# Antibody Fv variants against a Betaproteobacteria RNA-binding protein

The target is an RNA-binding protein from a Betaproteobacteria bacterium.

Target sequence: MIKLDLAHLSREDLENAVMERCSQFGSVSQVVIVQDSANYTFALAAVEMSTAAEKMAVLRNLGDSLVDDTVVIRIEQQ

Starting Fv, numbered sequentially along each chain: VH: QVQLQQPGTDLVKPGASVKLSCKASGYTFTSWIIHWVKQRPGQGLEWIGNILPGDGNTNQNEKFKNKATLTVDKSSSTAYMHLSSLTSEDSAVYYCAILIPDADYWGQGTTLTVSS VL: DIVMTQSQKFMSTSVGDRVSVTCKASQNIDNVLAWYQQKPGQSPKALIYSASSRYSGVPDRFTGSGSGTDFTLTISDVQSEDLTEYFCEQSYSKPLTFGGGTKLEIK

Modelled complex:
Amino acid sequence: MIKLDLAHLSREDLENAVMERCSQFGSVSQVVIVQDSANYTFALAAVEMSTAAEKMAVLRNLGDSLVDDTVVIRIEQQ
Amino acid sequence: QVQLQQPGTDLVKPGASVKLSCKASGYTFTSWIIHWVKQRPGQGLEWIGNILPGDGNTNQNEKFKNKATLTVDKSSSTAYMHLSSLTSEDSAVYYCAILIPDADYWGQGTTLTVSS
Amino acid sequence: DIVMTQSQKFMSTSVGDRVSVTCKASQNIDNVLAWYQQKPGQSPKALIYSASSRYSGVPDRFTGSGSGTDFTLTISDVQSEDLTEYFCEQSYSKPLTFGGGTKLEIK
Repeated sequence: MIKLDLAHLSREDLENAVMERCSQFGSVSQVVIVQDSANYTFALAAVEMSTAAEKMAVLRNLGDSLVDDTVVIRIEQQ
Repeated sequence: QVQLQQPGTDLVKPGASVKLSCKASGYTFTSWIIHWVKQRPGQGLEWIGNILPGDGNTNQNEKFKNKATLTVDKSSSTAYMHLSSLTSEDSAVYYCAILIPDADYWGQGTTLTVSS
Repeated sequence: DIVMTQSQKFMSTSVGDRVSVTCKASQNIDNVLAWYQQKPGQSPKALIYSASSRYSGVPDRFTGSGSGTDFTLTISDVQSEDLTEYFCEQSYSKPLTFGGGTKLEIK
């Protein structure tokens, strides 16, 4: 889970912020915002890492679930 | 070399509060998430939660929501866990840990004893 | 919460033997499982990530296998220093949860 300013950040800004946080664990292949709430209380980011070790580290540190071999990170309003 | 330094023991009375420390060195403190783990004799390990020191962002186990508060002091590269309303159930070894790709770093643990 | 079960709390073995420690998840966790070793009075030491990948510096005699719900840590050619406690951890979903541990003892 990550806390970001969902009310004021664009989708691109959210993706960049998530990518920055995940980059501490290795090479980030992709970040996509796959779900957000209409009231800006949460969002879901799908994250792809280059290696299995990096993926597991993102899951253990930031991730909320694994869906179809992709890490899902919940973003909550700051 | 990455190190997480914790005090070896702490003794407290029931009903009190305690602030356990985890001093980090050997890396950029704001770069890695710090986890907290509880270990009671014969009962295994329980994940309490984690904190990203750069922005204070936390993830906590719901079980510990009203027991533990995680904070950091960036100027001293120290993570803290505040435990409130202490009971004998809180007597345990408490670890801080960094869980990164192909490396885990664990503090030596603080043995907390809550005695009447 | 995902419950991680290590059904055997104690296992007897001898130096030079092959022993397998098991861990069962209460639901599918794909391969998102780690194995730890813990010696008395010491902090945990990571052995295996992603069910089957060894951490750097972990001897080849430690082998992880399994996926889904059933996982195994196998120690071939057991050494005296291996006669200690092992536990699994899932990080598939929060909260992170651990197995109750399995202590290897000399037969």

All structures are models, and every statement about binding is a prediction computed from them, not a measurement.

## 1. Light-chain L33Y and K94H

In terms of predicted binding, light-chain L33Y with K94H improves on the starting sequence, and both replacements are carried forward. In CDR-L3, Lys94 hydrogen-bonds to the backbone of target Leu59 and Gly63. His94 bonds to the backbone of Leu59 and Arg60 and also rests against Leu62 and Gly63, so a compact polar ring may suit this helix end.

Position 33 in CDR-L1 only grazes target Met56 either way. Light-chain Ser91 gains Met56 packing and a hydrogen bond to Arg60, while a few contacts elsewhere lapse. The credit cannot be divided between the replacements.

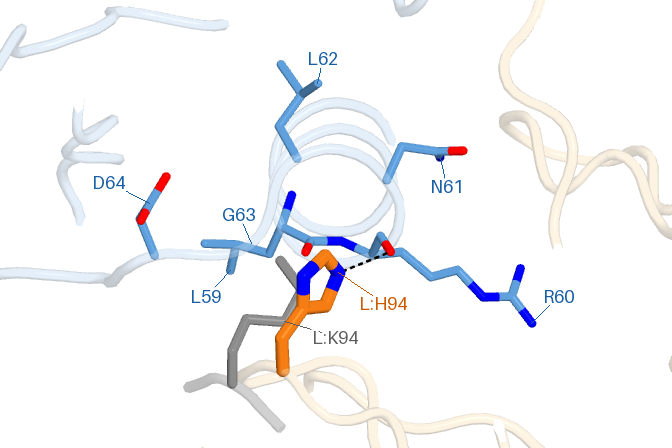
Light-chain K94H beside target Leu59 to Asp64, with the old side chain gray, the new one orange and target residues blue. Only one of the repeated predictions is pictured each time, with dashes for its possible hydrogen bonds; the text follows the consensus of the predictions, so the two can differ.

## 2. Light-chain Y92P and L96F

With light-chain Y92P and L96F, the predicted association deteriorates sharply. In the parent sequence, these CDR-L3 residues lie against target Leu66 and Arg60, respectively. The variant cannot be placed on the target reliably, so its contacts are unknown. Proline may distort the loop, or phenylalanine may crowd Arg60.

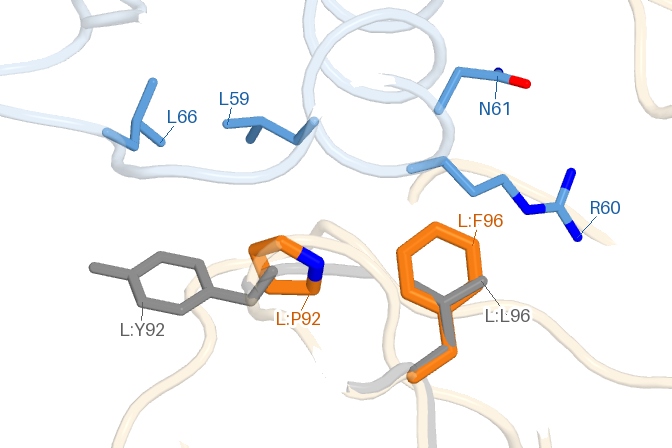
Light-chain Y92P and L96F, overlaid on the parent pose, near target Leu59, Arg60, Asn61 and Leu66.

## 3. Heavy-chain L99I and light-chain Y33F

Checked in silico, heavy-chain L99I with light-chain Y33F looks like a major downgrade. Like leucine, Ile99 in CDR-H3 contacts target Arg60 and makes a backbone hydrogen bond to Asn61, and light-chain Phe33 still only brushes Met56. However, light-chain Val32 and Ser91 lose their Met56 packing, and Ser91 loses its bond to Arg60. These conservative replacements may act indirectly, by shifting neighboring residues.

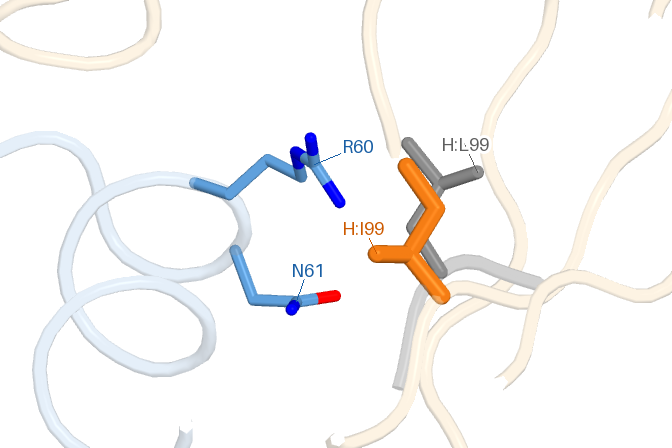
Heavy-chain L99I beside target Arg60 and Asn61.

## 4. Heavy-chain N50D and light-chain Y55R

For predicted binding, heavy-chain N50D with light-chain Y55R is a long step backward. In the parent sequence, Asn50 in CDR-H2 hydrogen-bonds to the backbone of target Asn61, and Tyr55 in CDR-L2 bonds to target Arg60. No dependable pose emerges for the variant. Aspartate lacks the amide's hydrogen-bond donor, and arginine would bring positive charge toward Arg60, so either could be responsible.

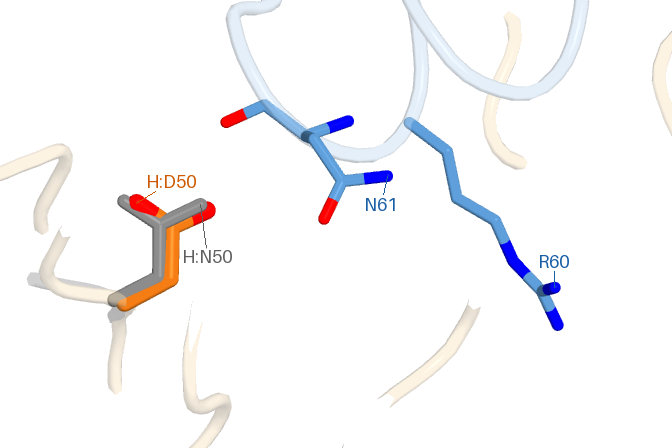
Heavy-chain N50D, overlaid on the parent pose, near target Arg60 and Asn61.

## 5. Light-chain A34D and Y92D

With light-chain A34D and Y92D, the modeled association seems to weaken greatly. Ala34 in CDR-L1 hardly reaches target Arg60, whereas Asp34 forms a salt bridge with it. Heavy-chain Asp104 loses its own bridge to that arginine, so one partner simply replaces another. Light-chain Asp92 also gives up the tyrosine's packing on target Leu66, a hydrophobic surface poorly suited to a small acid.

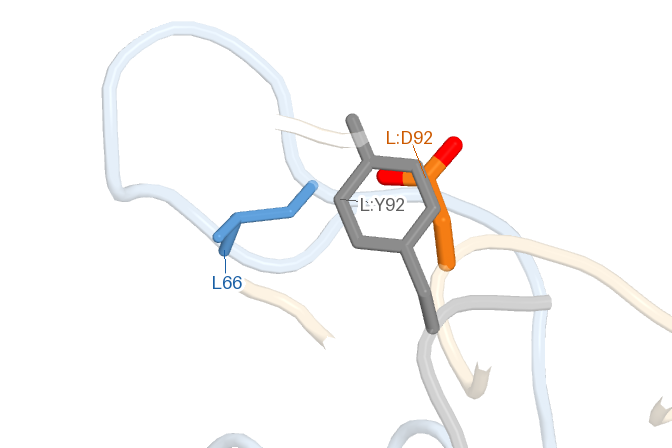
Light-chain Y92D beside target Leu66.

## 6. Heavy-chain S31R

Heavy-chain S31R looks like an upgrade in silico and joins the parent sequence. Serine and arginine at this CDR-H1 position both make only glancing contact with target Gln24, and nothing else changes at the interface. The gain belongs to this replacement, but the contacts do not explain it.

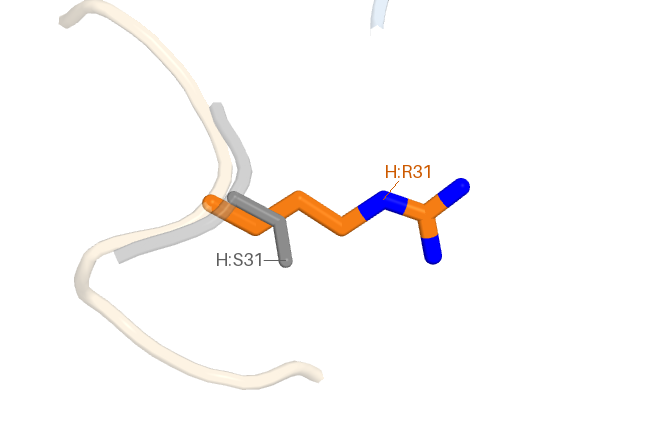
Heavy-chain S31R, with no target residue close enough to be drawn.

## 7. Heavy-chain L52Y and light-chain H94S

In terms of predicted binding, heavy-chain L52Y with light-chain H94S is a step backward. In CDR-H2, Tyr52 trades the leucine's contact with target Leu62 for one with Arg21. Light-chain Ser94, probably too short, loses the histidine's bonds to the Leu59 and Arg60 backbone and its Leu62 packing. Light-chain Val32 and Ser91 also lose Met56, and Ser91 its bond to Arg60. New packing by heavy-chain Pro101 on target Ala53 and Glu54 apparently does not compensate.

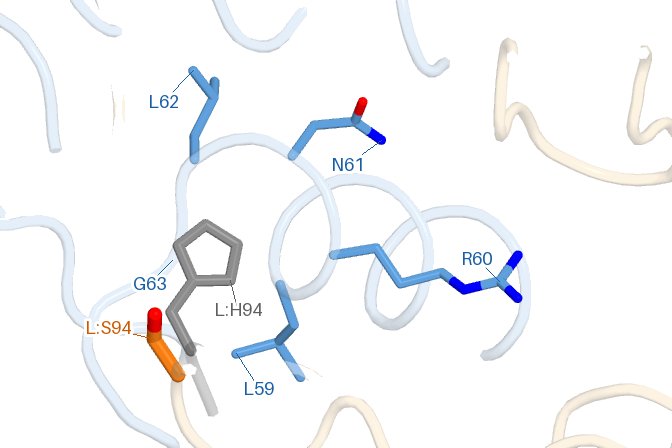
Light-chain H94S beside target Leu59 to Gly63.

## 8. Heavy-chain N50S

With heavy-chain N50S, the predicted association falls off steeply. Asn50 hydrogen-bonds to the backbone of target Asn61, which the shorter serine scarcely reaches. No other contact changes, suggesting that this bond matters a great deal. Together with variant 4, this points to a need for both the length and the donor group of asparagine.

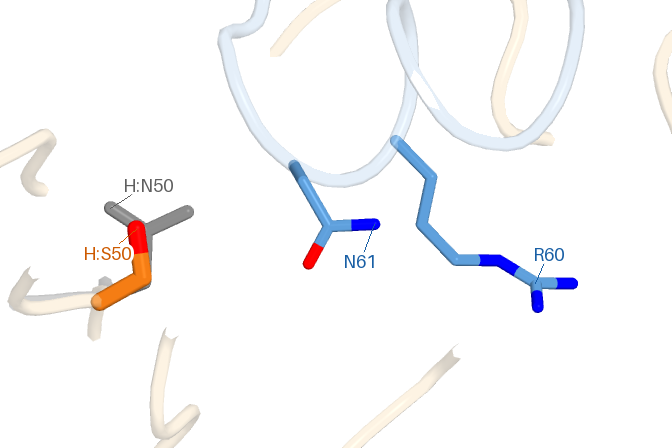
Heavy-chain N50S beside target Arg60 and Asn61.

## 9. Heavy-chain R31N and light-chain S91D

Checked in silico, heavy-chain R31N with light-chain S91D looks like a severe downgrade. Asn31 remains at the fringe of target Gln24 but displaces the arginine that helped in variant 6. Light-chain Asp91 keeps the packing on target Met56 and Arg60 and turns the serine's hydrogen bond to Arg60 into a salt bridge, while light-chain Val32 loses target Leu59. Arg60 already has acidic partners, so burying another may cost more than it returns, though the two effects are not separated.

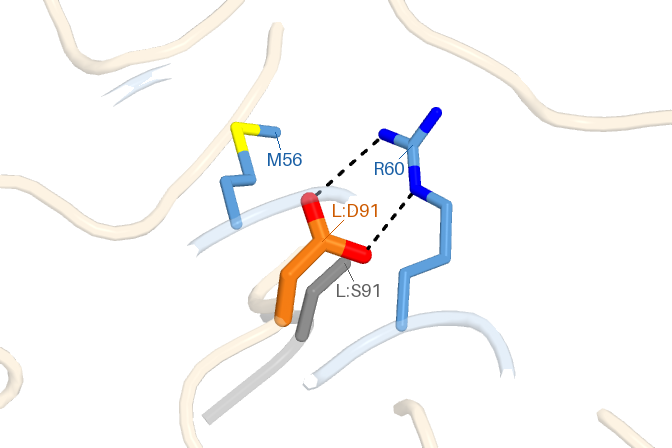
Light-chain S91D beside target Met56 and Arg60.

## 10. Heavy-chain P101E

For predicted binding, heavy-chain P101E is a setback relative to the parent sequence. Pro101 in CDR-H3 sits against target Phe25 and Ala57. Glu101 contacts Ala53 instead and brings its negative charge close to target Glu54. Lost nonpolar packing and charge repulsion are both plausible causes.

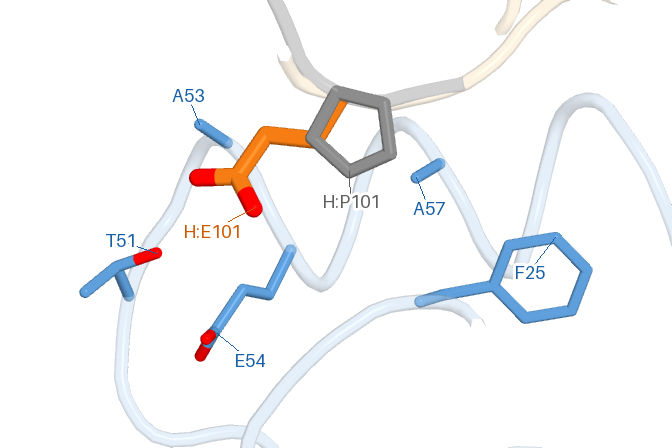
Heavy-chain P101E among target Phe25, Ala53, Glu54 and Ala57.

## 11. Light-chain A34G and H94Y

With light-chain A34G and H94Y, the modeled association seems to deteriorate badly. Tyr94 hydrogen-bonds along the target backbone from Arg60 to Gly63 and packs more widely than histidine, though it drops the bond to Leu59. Gly34 loses the alanine's faint touch on Arg60, and light-chain Leu96 also leaves that arginine. The contacts do not readily explain so large a decline; tyrosine may be too bulky, or glycine may loosen the site.

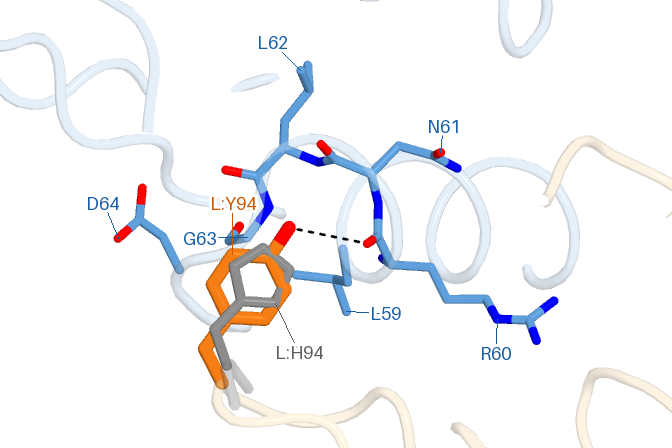
Light-chain H94Y beside target Leu59 to Asp64.

## 12. Heavy-chain L52W and G54K

Heavy-chain L52W with G54K looks like an upgrade in silico, and both replacements enter the parent sequence. Leu52 contacts target Leu62, whereas the broad ring of Trp52 lies across Glu20, Arg21 and Gln24 on another helix. Gly54 has no lasting contact, but Lys54 forms a salt bridge with Glu20. Heavy-chain Trp32 and Ile33 also gain hydrogen bonds to target Gln24. The pair appears to extend the interface along this helix.

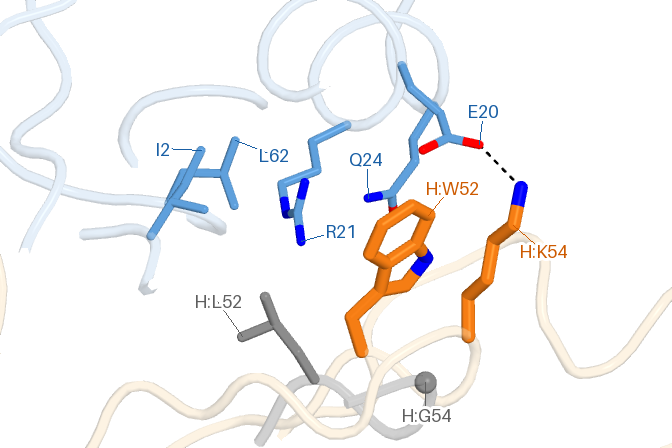
Heavy-chain L52W and G54K near target Glu20, Arg21, Gln24 and Leu62.

## 13. Heavy-chain W52Q

In terms of predicted binding, heavy-chain W52Q falls behind the parent sequence. Where tryptophan covers target Glu20, Arg21 and Gln24, glutamine only skims the last two. Heavy-chain Asn57 also loses a hydrogen bond to the backbone of target Lys3. Although these helix residues are polar, their aliphatic stems seem better served by a large, flat ring.

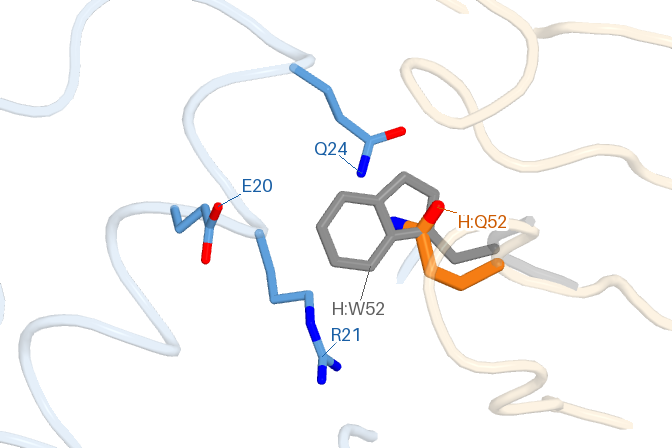
Heavy-chain W52Q beside target Glu20, Arg21 and Gln24.

## 14. Heavy-chain P101L and light-chain E89W

With heavy-chain P101L and light-chain E89W, the predicted association weakens. Leu101 keeps the proline's contacts with target Ala53 and Ala57 but exchanges Phe25 and Glu54 for Met56 and Arg60. In CDR-L3, Trp89 lies against Arg60 but cannot replace the glutamate's salt bridge. Light-chain Tyr36 loses its hydrogen bond to Arg60, and light-chain His94 its packing there. Disrupting this polar network is a likely cost, although the leucine may contribute.

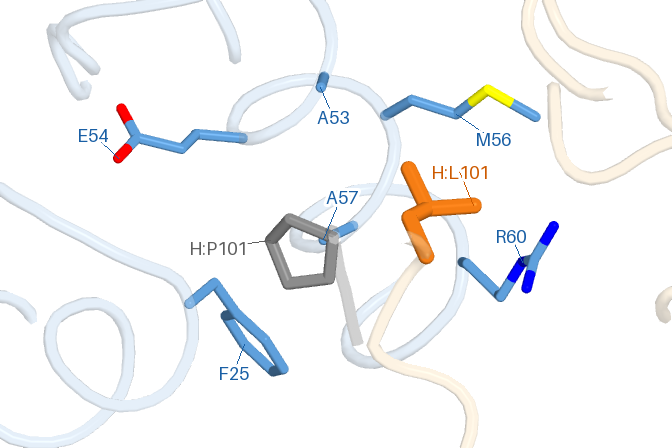
Heavy-chain P101L among target Phe25, Ala53, Glu54, Met56, Ala57 and Arg60.

## 15. Heavy-chain R31S and K54G

Checked in silico, heavy-chain R31S with K54G, which restores two starting residues, looks like a large downgrade. Position 31 stays marginal to target Gln24, while Gly54 forfeits the salt bridge to Glu20. Heavy-chain Trp52 also loses Glu20, and heavy-chain Trp32 its bond to the Gln24 backbone. Lys54 may help seat these neighbors, but losing Arg31 probably accounts for some of the decline.

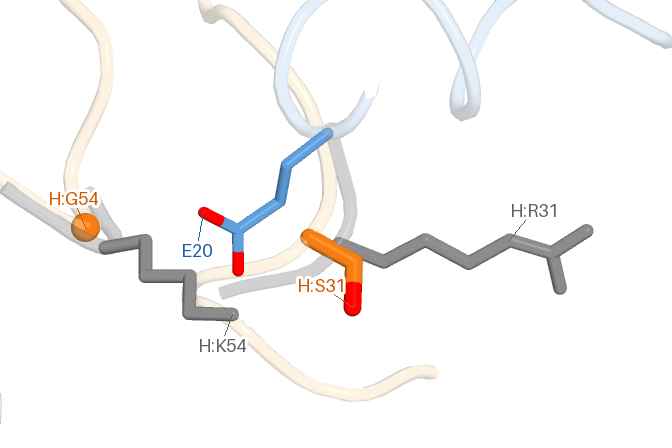
Heavy-chain R31S and K54G, with target Glu20.

## 16. Light-chain A34L and S50R

For predicted binding, light-chain A34L with S50R is neither a gain nor a loss, and the parent sequence is retained. Both original residues barely meet the target. Leu34 now packs against target Met56 and Arg60, while Arg50 in CDR-L2 contacts Ala52 and Met56 and hydrogen-bonds to the Ala52 backbone. Light-chain Val32 loses Met56, however, and light-chain Tyr55 loses its bond to Arg60, so the changes may cancel.

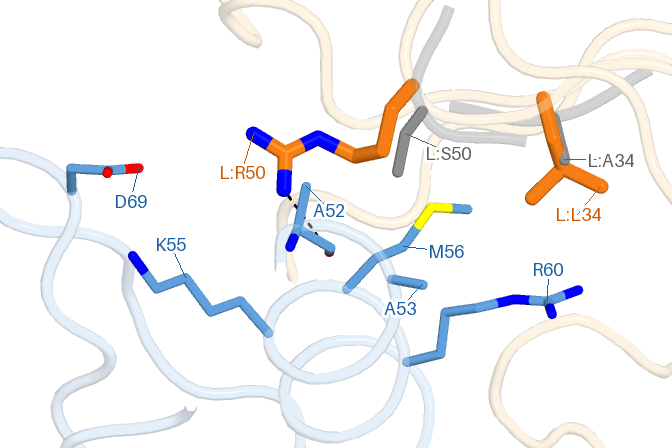
Light-chain S50R and A34L near target Ala52, Ala53, Met56 and Arg60.

## The resulting design

The best design is variant 12, which carries heavy-chain S31R, L52W and G54K with light-chain L33Y and K94H. It is predicted to bind far better than the starting Fv, and its interface is modeled with confidence.

Final sequence: VH: QVQLQQPGTDLVKPGASVKLSCKASGYTFTRWIIHWVKQRPGQGLEWIGNIWPKDGNTNQNEKFKNKATLTVDKSSSTAYMHLSSLTSEDSAVYYCAILIPDADYWGQGTTLTVSS VL: DIVMTQSQKFMSTSVGDRVSVTCKASQNIDNVYAWYQQKPGQSPKALIYSASSRYSGVPDRFTGSGSGTDFTLTISDVQSEDLTEYFCEQSYSHPLTFGGGTKLEIK

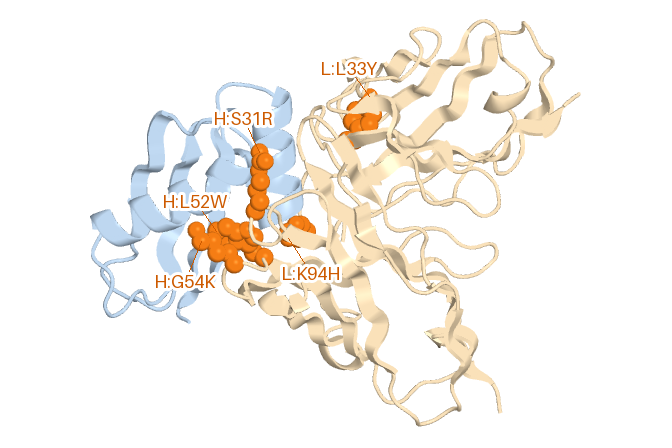
The final complex, with the target pale blue, the binder pale orange and side chains that differ from the start as orange spheres.

## What the predictions favor

Target Arg60 and Asn61 form the center of the interface. At Arg60, the predictions favor salt bridges from light-chain Glu89 and heavy-chain Asp104, hydrogen bonds from light-chain Tyr36, Tyr55 and Ser91, and packing from heavy-chain Leu99 and light-chain Leu96. Asn61 is held by heavy-chain His35, the Leu99 backbone and Asn50, whose amide appears especially important. Light-chain His94 suits the neighboring target backbone, and variants carrying serine or tyrosine there fare worse.

Along the target helix bearing Glu20, Arg21 and Gln24, the models favor a large aromatic residue at heavy-chain 52, flanked by a positive charge at 54 for Glu20 and a negative one at 55 for Arg21. Compact, nonpolar heavy-chain Pro101 suits target Phe25 and Ala57, and light-chain Val32 and Ser91 cover target Met56. Heavy-chain Arg31 is also favored, without an evident structural reason.

The predictions argue against an acid near target Glu54 and against shortening heavy-chain Asn50. With less certainty, because the replacements come in pairs, they also discourage extra acids around Arg60, removal of its existing partners, and loss of light-chain Tyr92. Added contacts alone do not ensure better predicted binding, particularly when they displace established ones.